The target is protein adenylyltransferase, with this sequence: MVMKLDDVVQKIRDNEGILKERFKIKSIGLFGSLARGEEVIHDVDIIVEFSEPIGWEIVDLKEFLEDLLGVKVDILTKKAVMSKPLLWKSIEKGIVYV

The starting design is an 83-residue minibinder: MSELERRELKNIKLSVRLMAVIMKAAKKGFTEEDVEEIKKLIKELDVETLEELLEQAEKAKISKEEAKIFLDLVKESMMKILN

This is the structural model for those sequences.
């Protein structure tokens, strides 16, 4: 399936209420090949920040986003990425926040 | 991006993929494809990441059945790596 950045952004925006209330998302962003403007996408890379600590509920979020977008989704938490300072420095400016 | 940064990103991504496969399989049963995916993911993750996943499983209040299946698969895979 071919997805464009604008399509993904719009689908996420259309579901902002569920993401904030059900999944406790404080911020959500896109990165990787989609964020770089590539048109042929096999999976979508998403980085999220939660308003409270979570555990395996991230799997429920992954399933929700895959159903919403119709493609495979890889999710990282902002906390996990920021715990690796060089990695965070490497990707932070390329994140497209929704 | 450096090789270290790529490895770190890979470990973060694959840990969530492993959690997802295990939870899906625990809810619906393990297929042969699920077991192979779990083995592949565990082989690509480092020991520290696997230990963090085990700790997270305890904190997530996953049902006893799901947590036991996850722990058994991780332990079995780690034993195979060591042997």
């Amino acid at each position: 399936m071919v997805m464009k950045l604008d399509d993904v952004v719009q689908k996420i925006r259309d579901n902002e209420g569920i993401l904030k209330e059900r999944f406790k998302i404080k911020s959500i962003g896109l990165f990787g090949s989609l964020a770089r403007g590539e048109e042929v996408i096999h999976d979508v890379d998403i980085i999220v920040e939660f308003s409270e600590p979570i555990g395996w509920e991230i799997v429920d979020l992954k399933e929700f986003l895959e159903d919403l977008l119709g493609v495979k989704v890889d999710i990282l938490t902002k906390k996990a990425v920021m715990s690796k300072p060089l990695l965070w420095k490497s990707i932070e400016k390329g994140i497209v926040y929704v | 991006m450096s090789e270290l940064e790529r490895r770190e990103l890979k470990n973060i991504k694959l840990s969530v993929r492993l959690m997802a496969v295990i939870m899906k399989a625990a809810k619906k049963g393990f297929t042969e494809e699920d077991v192979e995916e779990i083995k592949k993911l565990i082989k690509e993750l480092d020991v520290e990441t696997l230990e963090e996943l085990l700790e997270q499983a305890e904190k997530a209040k996953i049902s006893k059945e799901e947590a036991k299946i996850f722990l058994d698969l991780v332990k079995e895979s780690m034993m195979k790596i060591l042997n």

All structures and binding outcomes here are computed predictions, with no measured affinity behind them.

The first variant changes the binder's glutamate 8 to glycine and lysine 13 to isoleucine, both in helix 1, and it ranks worse than the starting design. Originally, Glu8 rests against the target's Lys84, while Lys13 forms a salt bridge with target Asp45 and lies along target Asp74 and Leu76. The variant cannot be placed on the target with confidence, so its contacts are unknown. Isoleucine cannot pair with an acid and glycine tends to loosen a helix, so either mutation could be responsible. The starting design remains the running best.

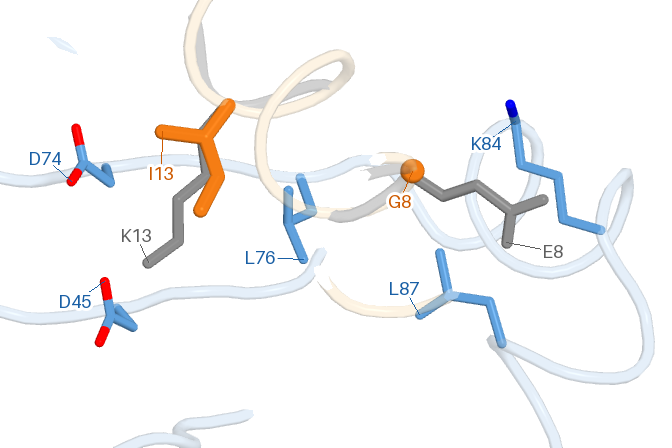
Lysine 13 to isoleucine and glutamate 8 to glycine, with old side chains in gray, new ones in orange, and target Asp45, Asp74, Leu76, Lys84 and Leu87 in blue. These views use one predicted model apiece and draw its polar contacts as dashes; some don't hold up in repeat predictions, and the text doesn't count them.

Changing isoleucine 12 to leucine in helix 1 leaves the ranking about the same. Ile12 touches the target's Leu76, Ala80 and Val81. Leucine keeps Ala80 and Val81, but neither it nor the binder's Leu9 now reaches Leu76. This nonpolar patch seems to tolerate a differently branched side chain of the same size. The mutation is not kept.

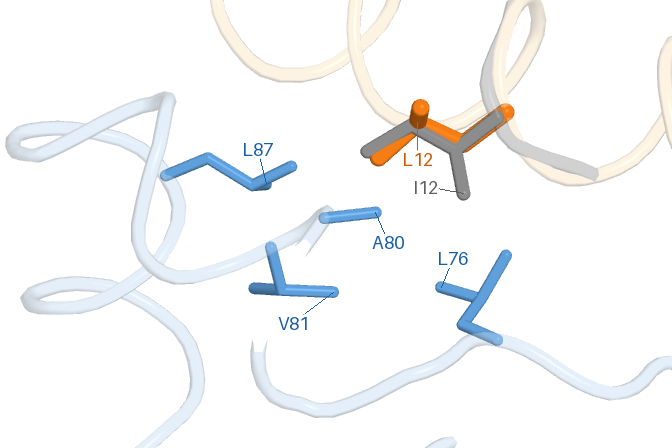
Isoleucine 12 to leucine beside target Leu76, Ala80, Val81 and Leu87.

A variant combining leucine 9 to phenylalanine with methionine 23 to valine, both in helix 1, comes out behind in the prediction. In the running best, Leu9 nestles among the target's Phe31, Leu76 and Leu87, and Met23 lies against target Trp56 and Val59. No reliable pose emerges for the variant. The ring may be too bulky for its site, or valine too short for its own, but this pair cannot separate the effects.

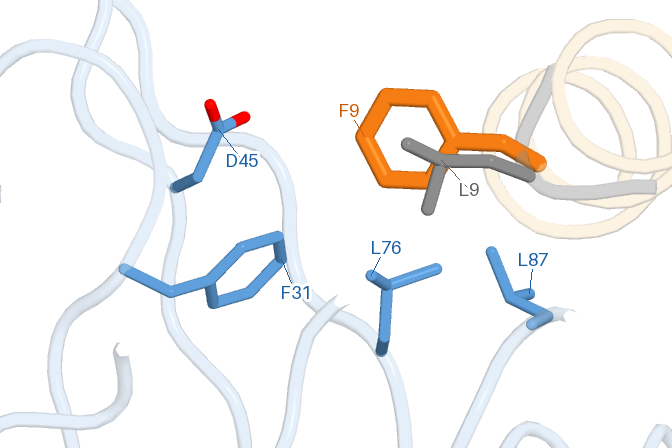
Leucine 9 to phenylalanine among target Phe31, Asp45, Leu76 and Leu87.

With methionine 23 to phenylalanine and lysine 27 to histidine in helix 1, the binder scores below the running best. Phe23 still meets the target's Trp56 and Val59, but His27 has no lasting partner, whereas Lys27 forms a salt bridge with target Asp60. The binder's Val16 also parts from target Ile58, and its Ile22 and Ala57 from target Trp56. The cost may lie in the missing charge pair, in a rigid ring holding its neighbors off the surface, or in both.

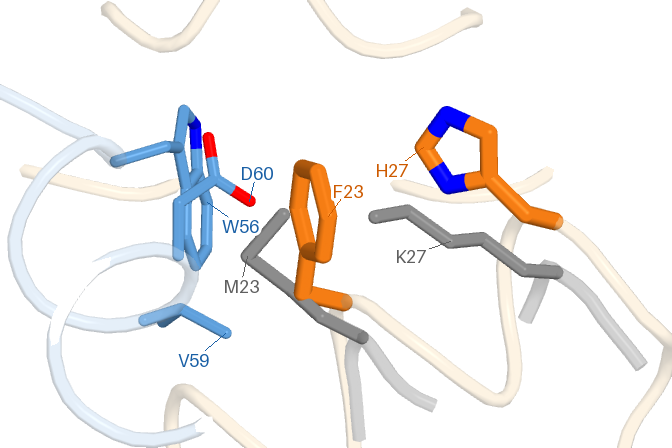
Methionine 23 to phenylalanine and lysine 27 to histidine, with target Trp56, Val59 and Asp60.

Mutating arginine 17 to glutamate in helix 1 makes little difference to the prediction. Arg17 forms salt bridges with the target's Asp43 and Asp74 but sits near the like charge of target Lys72. Glu17 gives up the aspartates and pairs with that lysine instead. Because this patch carries both charges, one arrangement plausibly substitutes for the other. The running best is unchanged.

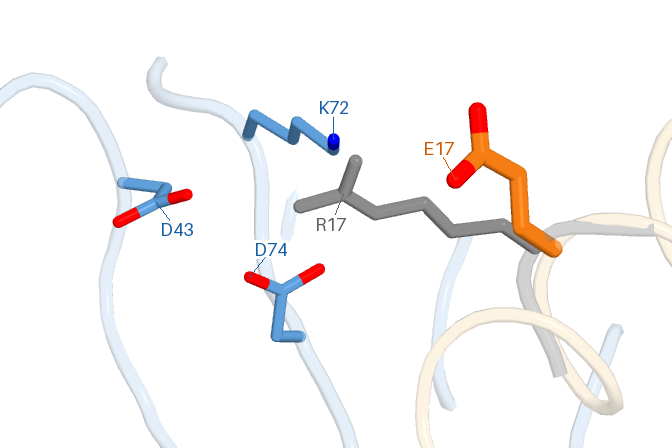
Arginine 17 to glutamate near target Asp43, Lys72 and Asp74.

In helix 4, isoleucine 81 to glutamate ranks about level with the running best. Neither side chain makes steady contact with the target, which probably explains why so large a change in chemistry goes unnoticed. It is not carried forward.

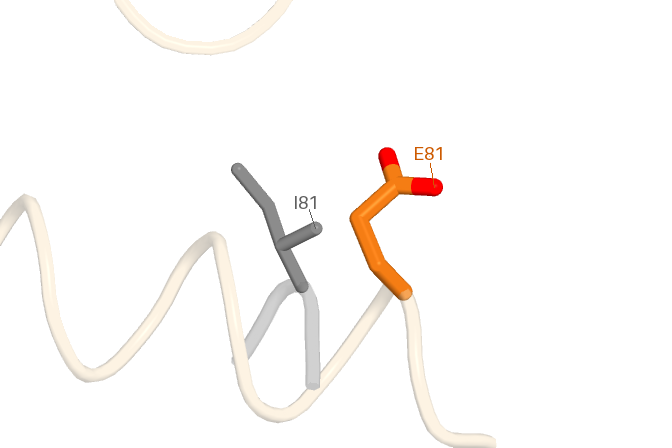
Isoleucine 81 to glutamate, with no target residue near enough to draw.

The helix 1 mutation of glutamate 8 to tyrosine scores about the same as the running best. Glu8 touches only the target's Lys84. Tyrosine keeps that contact, reaches target Leu87, and forms hydrogen bonds with target Ser83 and the backbone of target Ala80, while the binder's Glu5 gains a hydrogen bond to the Leu87 backbone. However, binder Leu9 loses target Phe31 and Leu87, and binder Ala57 loses target Trp56. The new polar contacts may be paid for in nonpolar packing, and the mutation is set aside.

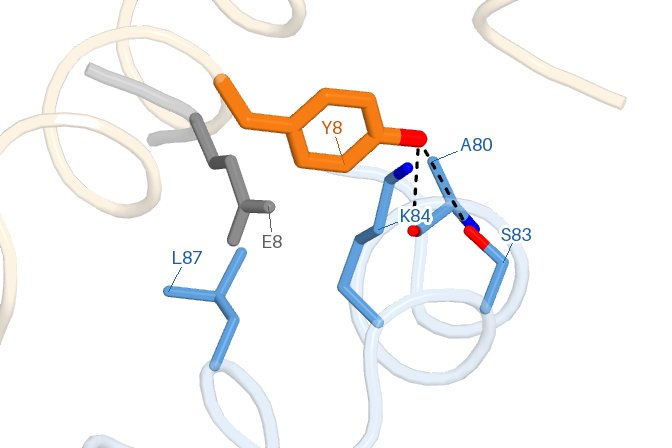
Glutamate 8 to tyrosine alongside target Ala80, Ser83, Lys84 and Leu87.

Changing glutamate 37 to lysine in helix 2 is predicted neither to boost nor to diminish binding appreciably. The position has no stable partner on the target before or after, so the reversed charge presumably has little to act on. Glu37 stays.

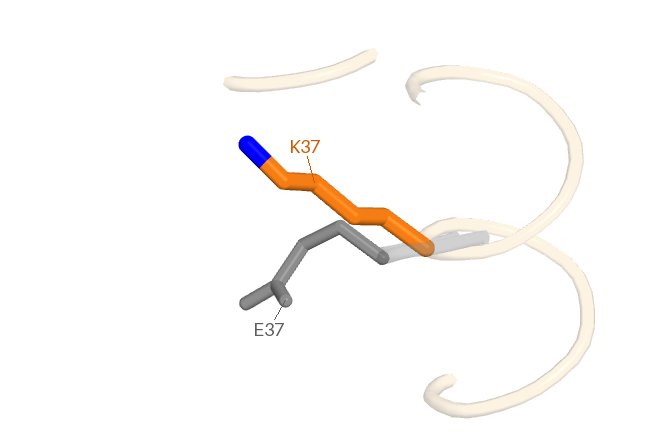
Glutamate 37 to lysine, with no target residue within drawing range.

The variant with phenylalanine 70 to isoleucine, in helix 4, comes out roughly even with the running best. Phe70 leans on the target's Trp56, whereas isoleucine holds no steady contact. Several other binder residues surround that tryptophan, which may make the ring dispensable. The mutation is not adopted.

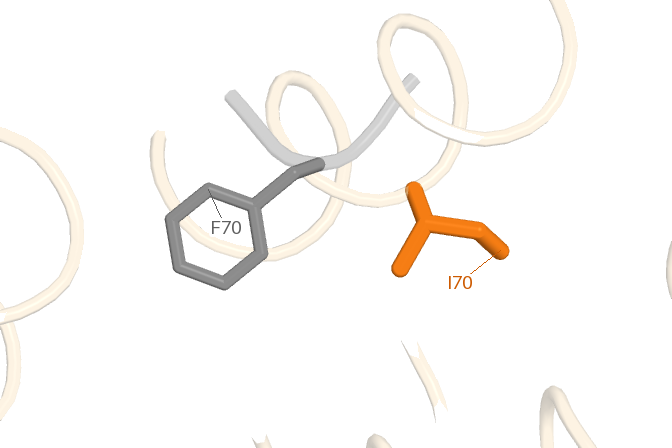
Phenylalanine 70 to isoleucine, with the old binder laid onto the new pose and no target residue close enough to show.

Together, lysine 27 to tyrosine in helix 1 and alanine 57 to tyrosine in helix 3 leave the ranking essentially unmoved. Lys27's salt bridge to target Asp60 and Ala57's contact with target Trp56 disappear, and neither tyrosine settles on the target. The binder's Ile62 also leaves Trp56, but its Lys75 arrives there, and its Met79 meets target Ile54 and Gly55. These gains along helix 4 may offset the losses. The starting design is still the running best.

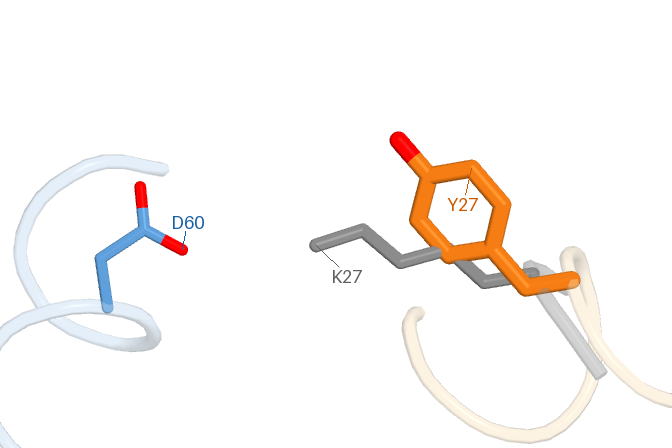
Lysine 27 to tyrosine, shown with target Asp60.

Mutating leucine 9 to tryptophan makes the binder far less likely to bind, by the model. Leucine fits among the target's Phe31, Leu76 and Leu87, but with tryptophan no dependable complex is predicted. Both side chains are hydrophobic, so the likely problem is that a broad, rigid indole does not fit the space.

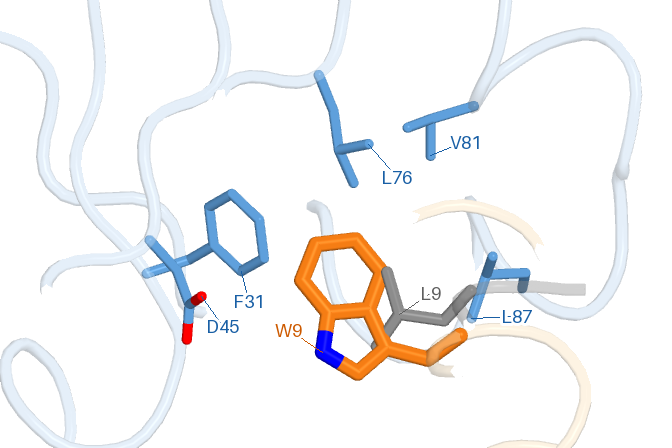
Leucine 9 to tryptophan amid target Phe31, Asp45, Leu76, Val81 and Leu87.

A variant pairing lysine 64 to proline with lysine 75 to glutamate, both in helix 4, comes out ahead in the prediction. Neither lysine has a steady target contact, nor does Pro64, but Glu75 lies against the target's Gly55 and Trp56. The binder's Leu71 and Val74 also close on Trp56, with Leu71 adding a backbone hydrogen bond, while Ala57 and Ile62 of its helix 3 let go. Helix 4 thus takes over part of the tryptophan's enclosure, perhaps with a closer fit. Proline is often comfortable at the start of a helix and could help position this one, so neither mutation can be credited alone. Both are carried forward in the new running best.

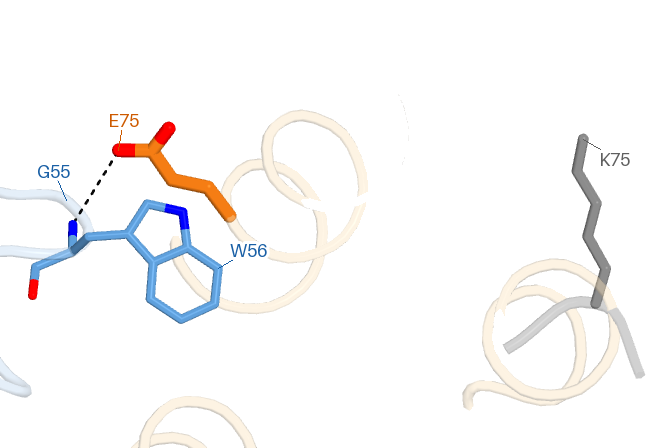
Lysine 75 to glutamate by target Gly55 and Trp56, with the old binder laid onto the new pose.

On this new background, alanine 20 to leucine in helix 1 ranks far worse. Ala20 sits against the target's Val59 and Lys62. Leucine keeps these and adds target Ile58, but the binder shifts: its Leu9 loses target Leu76, its Val16 loses target Ile58, and its Met19 loses target Trp56, although its Lys27 now touches that tryptophan. The larger side chain seems to act as a wedge where a methyl group lets the helix lie close.

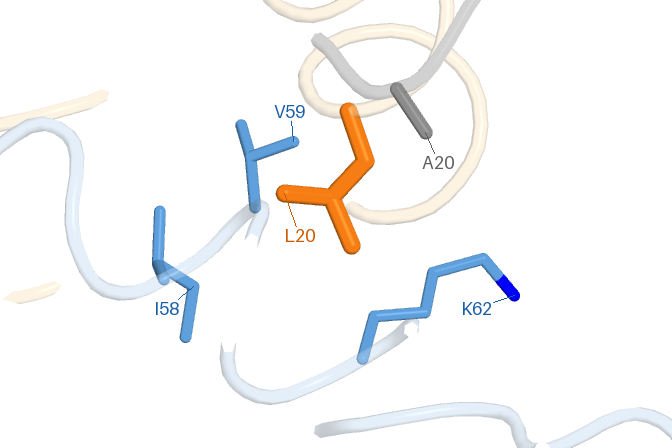
Alanine 20 to leucine facing target Ile58, Val59 and Lys62.

Made alone, leucine 9 to phenylalanine scores far below the running best. Leucine's contacts with the target's Phe31, Leu76 and Leu87 give way to a complex too uncertain to interpret. Here the loss can be assigned to position 9, and together with the tryptophan result it suggests a site that takes an aliphatic side chain but cannot accommodate an aromatic ring.

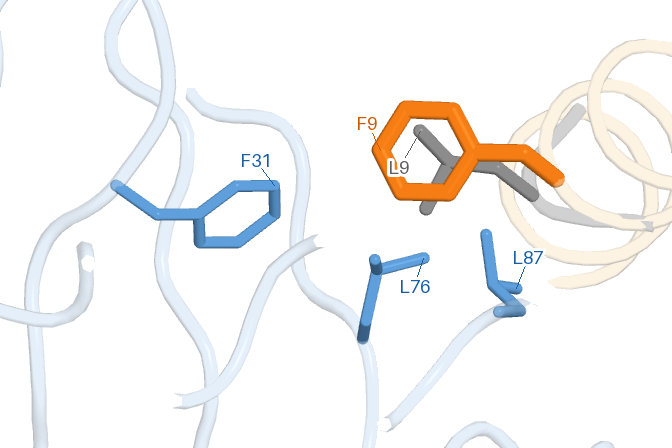
Leucine 9 to phenylalanine with target Phe31, Leu76 and Leu87.

The combination of glutamate 5 to valine in helix 1 and leucine 82 to phenylalanine in helix 4 is predicted to diminish binding sharply. Val5 retains glutamate's contacts with the target's Leu86 and Leu87. Leu82, however, has a backbone hydrogen bond to target Thr77, and Phe82 makes no lasting contact. The binder's Met1 also leaves target Leu87, and its Leu71 loses the hydrogen bond to target Trp56. The ring may unseat the end of helix 4, or valine, a poor helix former, may disturb the start of helix 1.

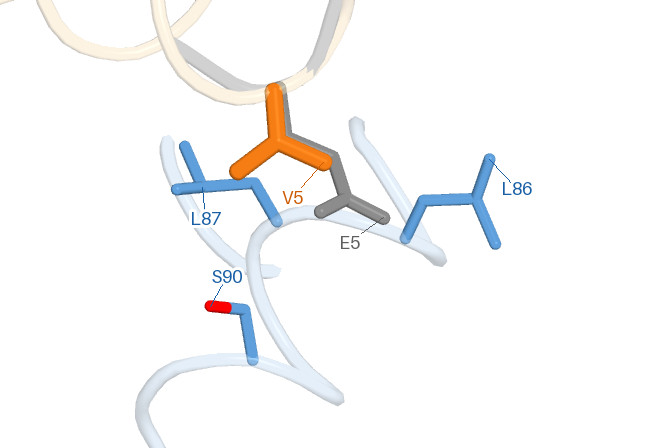
Glutamate 5 to valine next to target Leu86, Leu87 and Ser90.

With glutamate 5 to leucine and isoleucine 12 to glutamate, both in helix 1, the binder falls far behind in the prediction. In the running best, Glu5 lies along the target's Leu86 and Leu87, and Ile12 covers target Leu76, Ala80 and Val81. The variant yields no trustworthy pose. Burying a carboxylate against nonpolar side chains is usually costly, which makes Glu12 the likelier cause, although it is not tested alone.

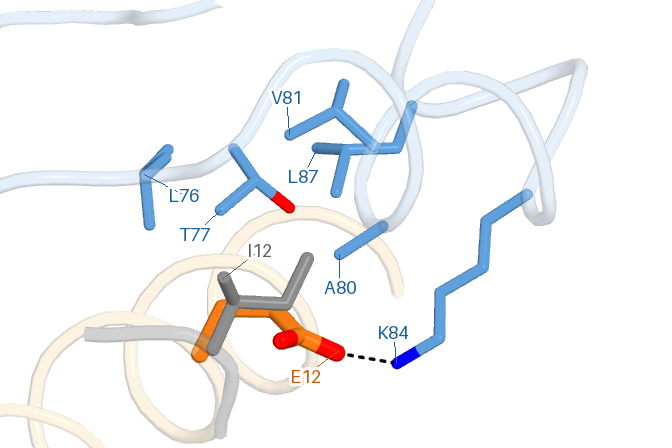
Isoleucine 12 to glutamate, with target Leu76, Thr77, Ala80, Val81, Lys84 and Leu87.

Changing methionine 23 to isoleucine in helix 1 leaves the binder less likely to bind, by the model. Like methionine, isoleucine touches the target's Trp56 and Val59. The losses appear in helix 4, where the binder's Leu71 and Val74 come away from Trp56 and the Leu71 hydrogen bond goes too. A flexible, unbranched methionine may let both helices fit around the tryptophan, which would also agree with the paired variants that put valine or phenylalanine here.

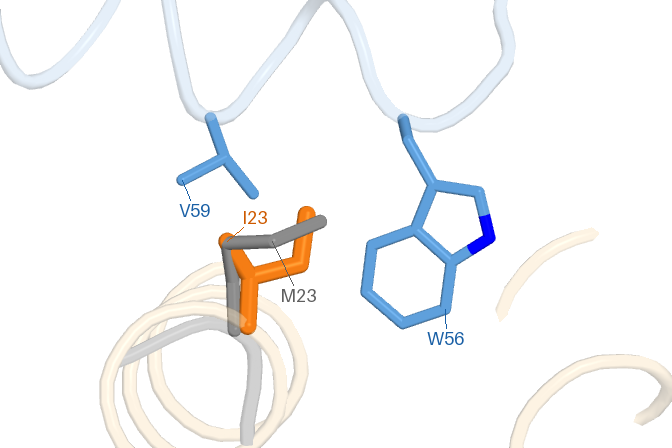
Methionine 23 to isoleucine against target Trp56 and Val59.

Arginine 17 to glutamate, now made in the binder carrying Pro64 and Glu75, is predicted to boost binding greatly. Here Arg17 has a salt bridge only with the target's Asp74. Glu17 replaces it with a like charge close to that aspartate, and the binder's Leu71 loses its backbone hydrogen bond to target Trp56. These changes look unfavorable and do not explain the gain. Since the same mutation is neutral in the starting design, its effect appears to depend on the rest of the binder. The variant becomes the running best.

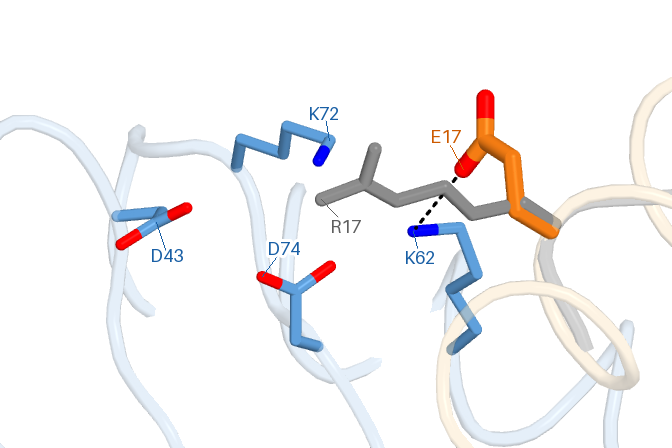
Arginine 17 to glutamate, with target Asp43, Lys62, Lys72 and Asp74.

The helix 1 mutation of isoleucine 22 to valine ranks far worse than that running best. Both side chains touch the target's Trp56, but with valine the binder's Ala57 and Phe70 move onto the tryptophan as its Leu71 moves off. Binder Glu5 loses a hydrogen bond to target Ser90, and binder Glu17 is no longer close to target Asp74. Removing a single carbon seems enough to rearrange the helices around Trp56, and the mutation is dropped.

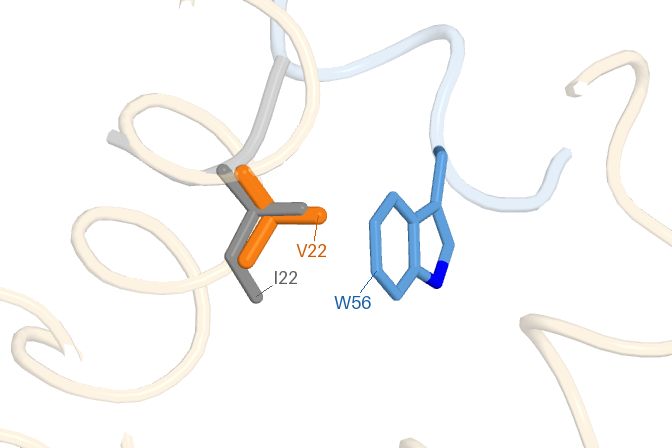
Isoleucine 22 to valine beside target Trp56.

The best design overall carries arginine 17 to glutamate, lysine 64 to proline and lysine 75 to glutamate. It ranks far better than the starting design, and its interface is predicted with confidence.

Its sequence is: MSELERRELKNIKLSVELMAVIMKAAKKGFTEEDVEEIKKLIKELDVETLEELLEQAEKAKISPEEAKIFLDLVEESMMKILN

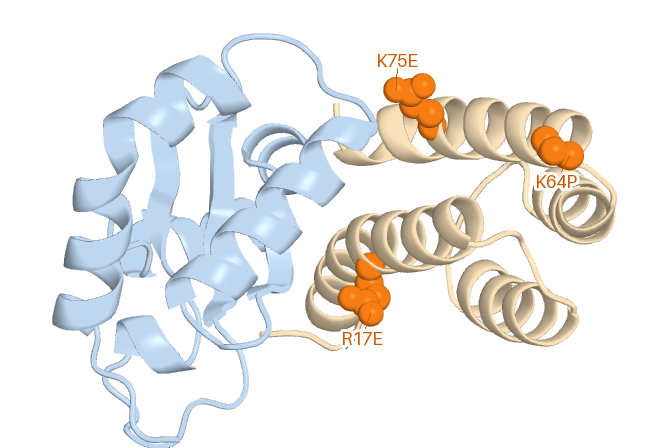
The whole final complex, with the target in pale blue, the binder in pale orange, and the side chains that differ from the start as orange spheres.

Against this target, the predictions favor a binder whose helix 1 spans two nonpolar regions with closely sized side chains. In one, binder Leu9 fits among target Phe31, Leu76 and Leu87, and isoleucine or leucine at binder position 12 covers target Ala80 and Val81. In the other, the binder's Val16, Met19, Ala20, Ile22 and Met23 meet the surface formed by target Trp56, Ile58 and Val59. Among the residues tried, the preference is for small alanine at 20, full-length isoleucine at 22 and flexible methionine at 23.

They also favor helix 4 lying against the target, as it does with Pro64 and Glu75 together. The binder's Leu71, Val74 and Glu75 then help enclose target Trp56, its Met79 and Asn83 follow the target loop from Pro53 to Gly55, and its Leu82 meets target Thr77. In that setting, glutamate is strongly preferred to arginine at binder position 17, for reasons the contacts do not reveal. Binder Lys13, paired with target Asp45, and binder Glu5, hydrogen-bonded to target Ser90, seem worth keeping, although each is changed only alongside another mutation.

The predictions count against aromatic rings at binder position 9, added bulk at 20, a shorter side chain at 22, branching at 23, and probably a charge at 12. The single substitutions tried at binder positions 8, 37, 70 and 81 make little difference in the starting design, even where they add hydrogen bonds.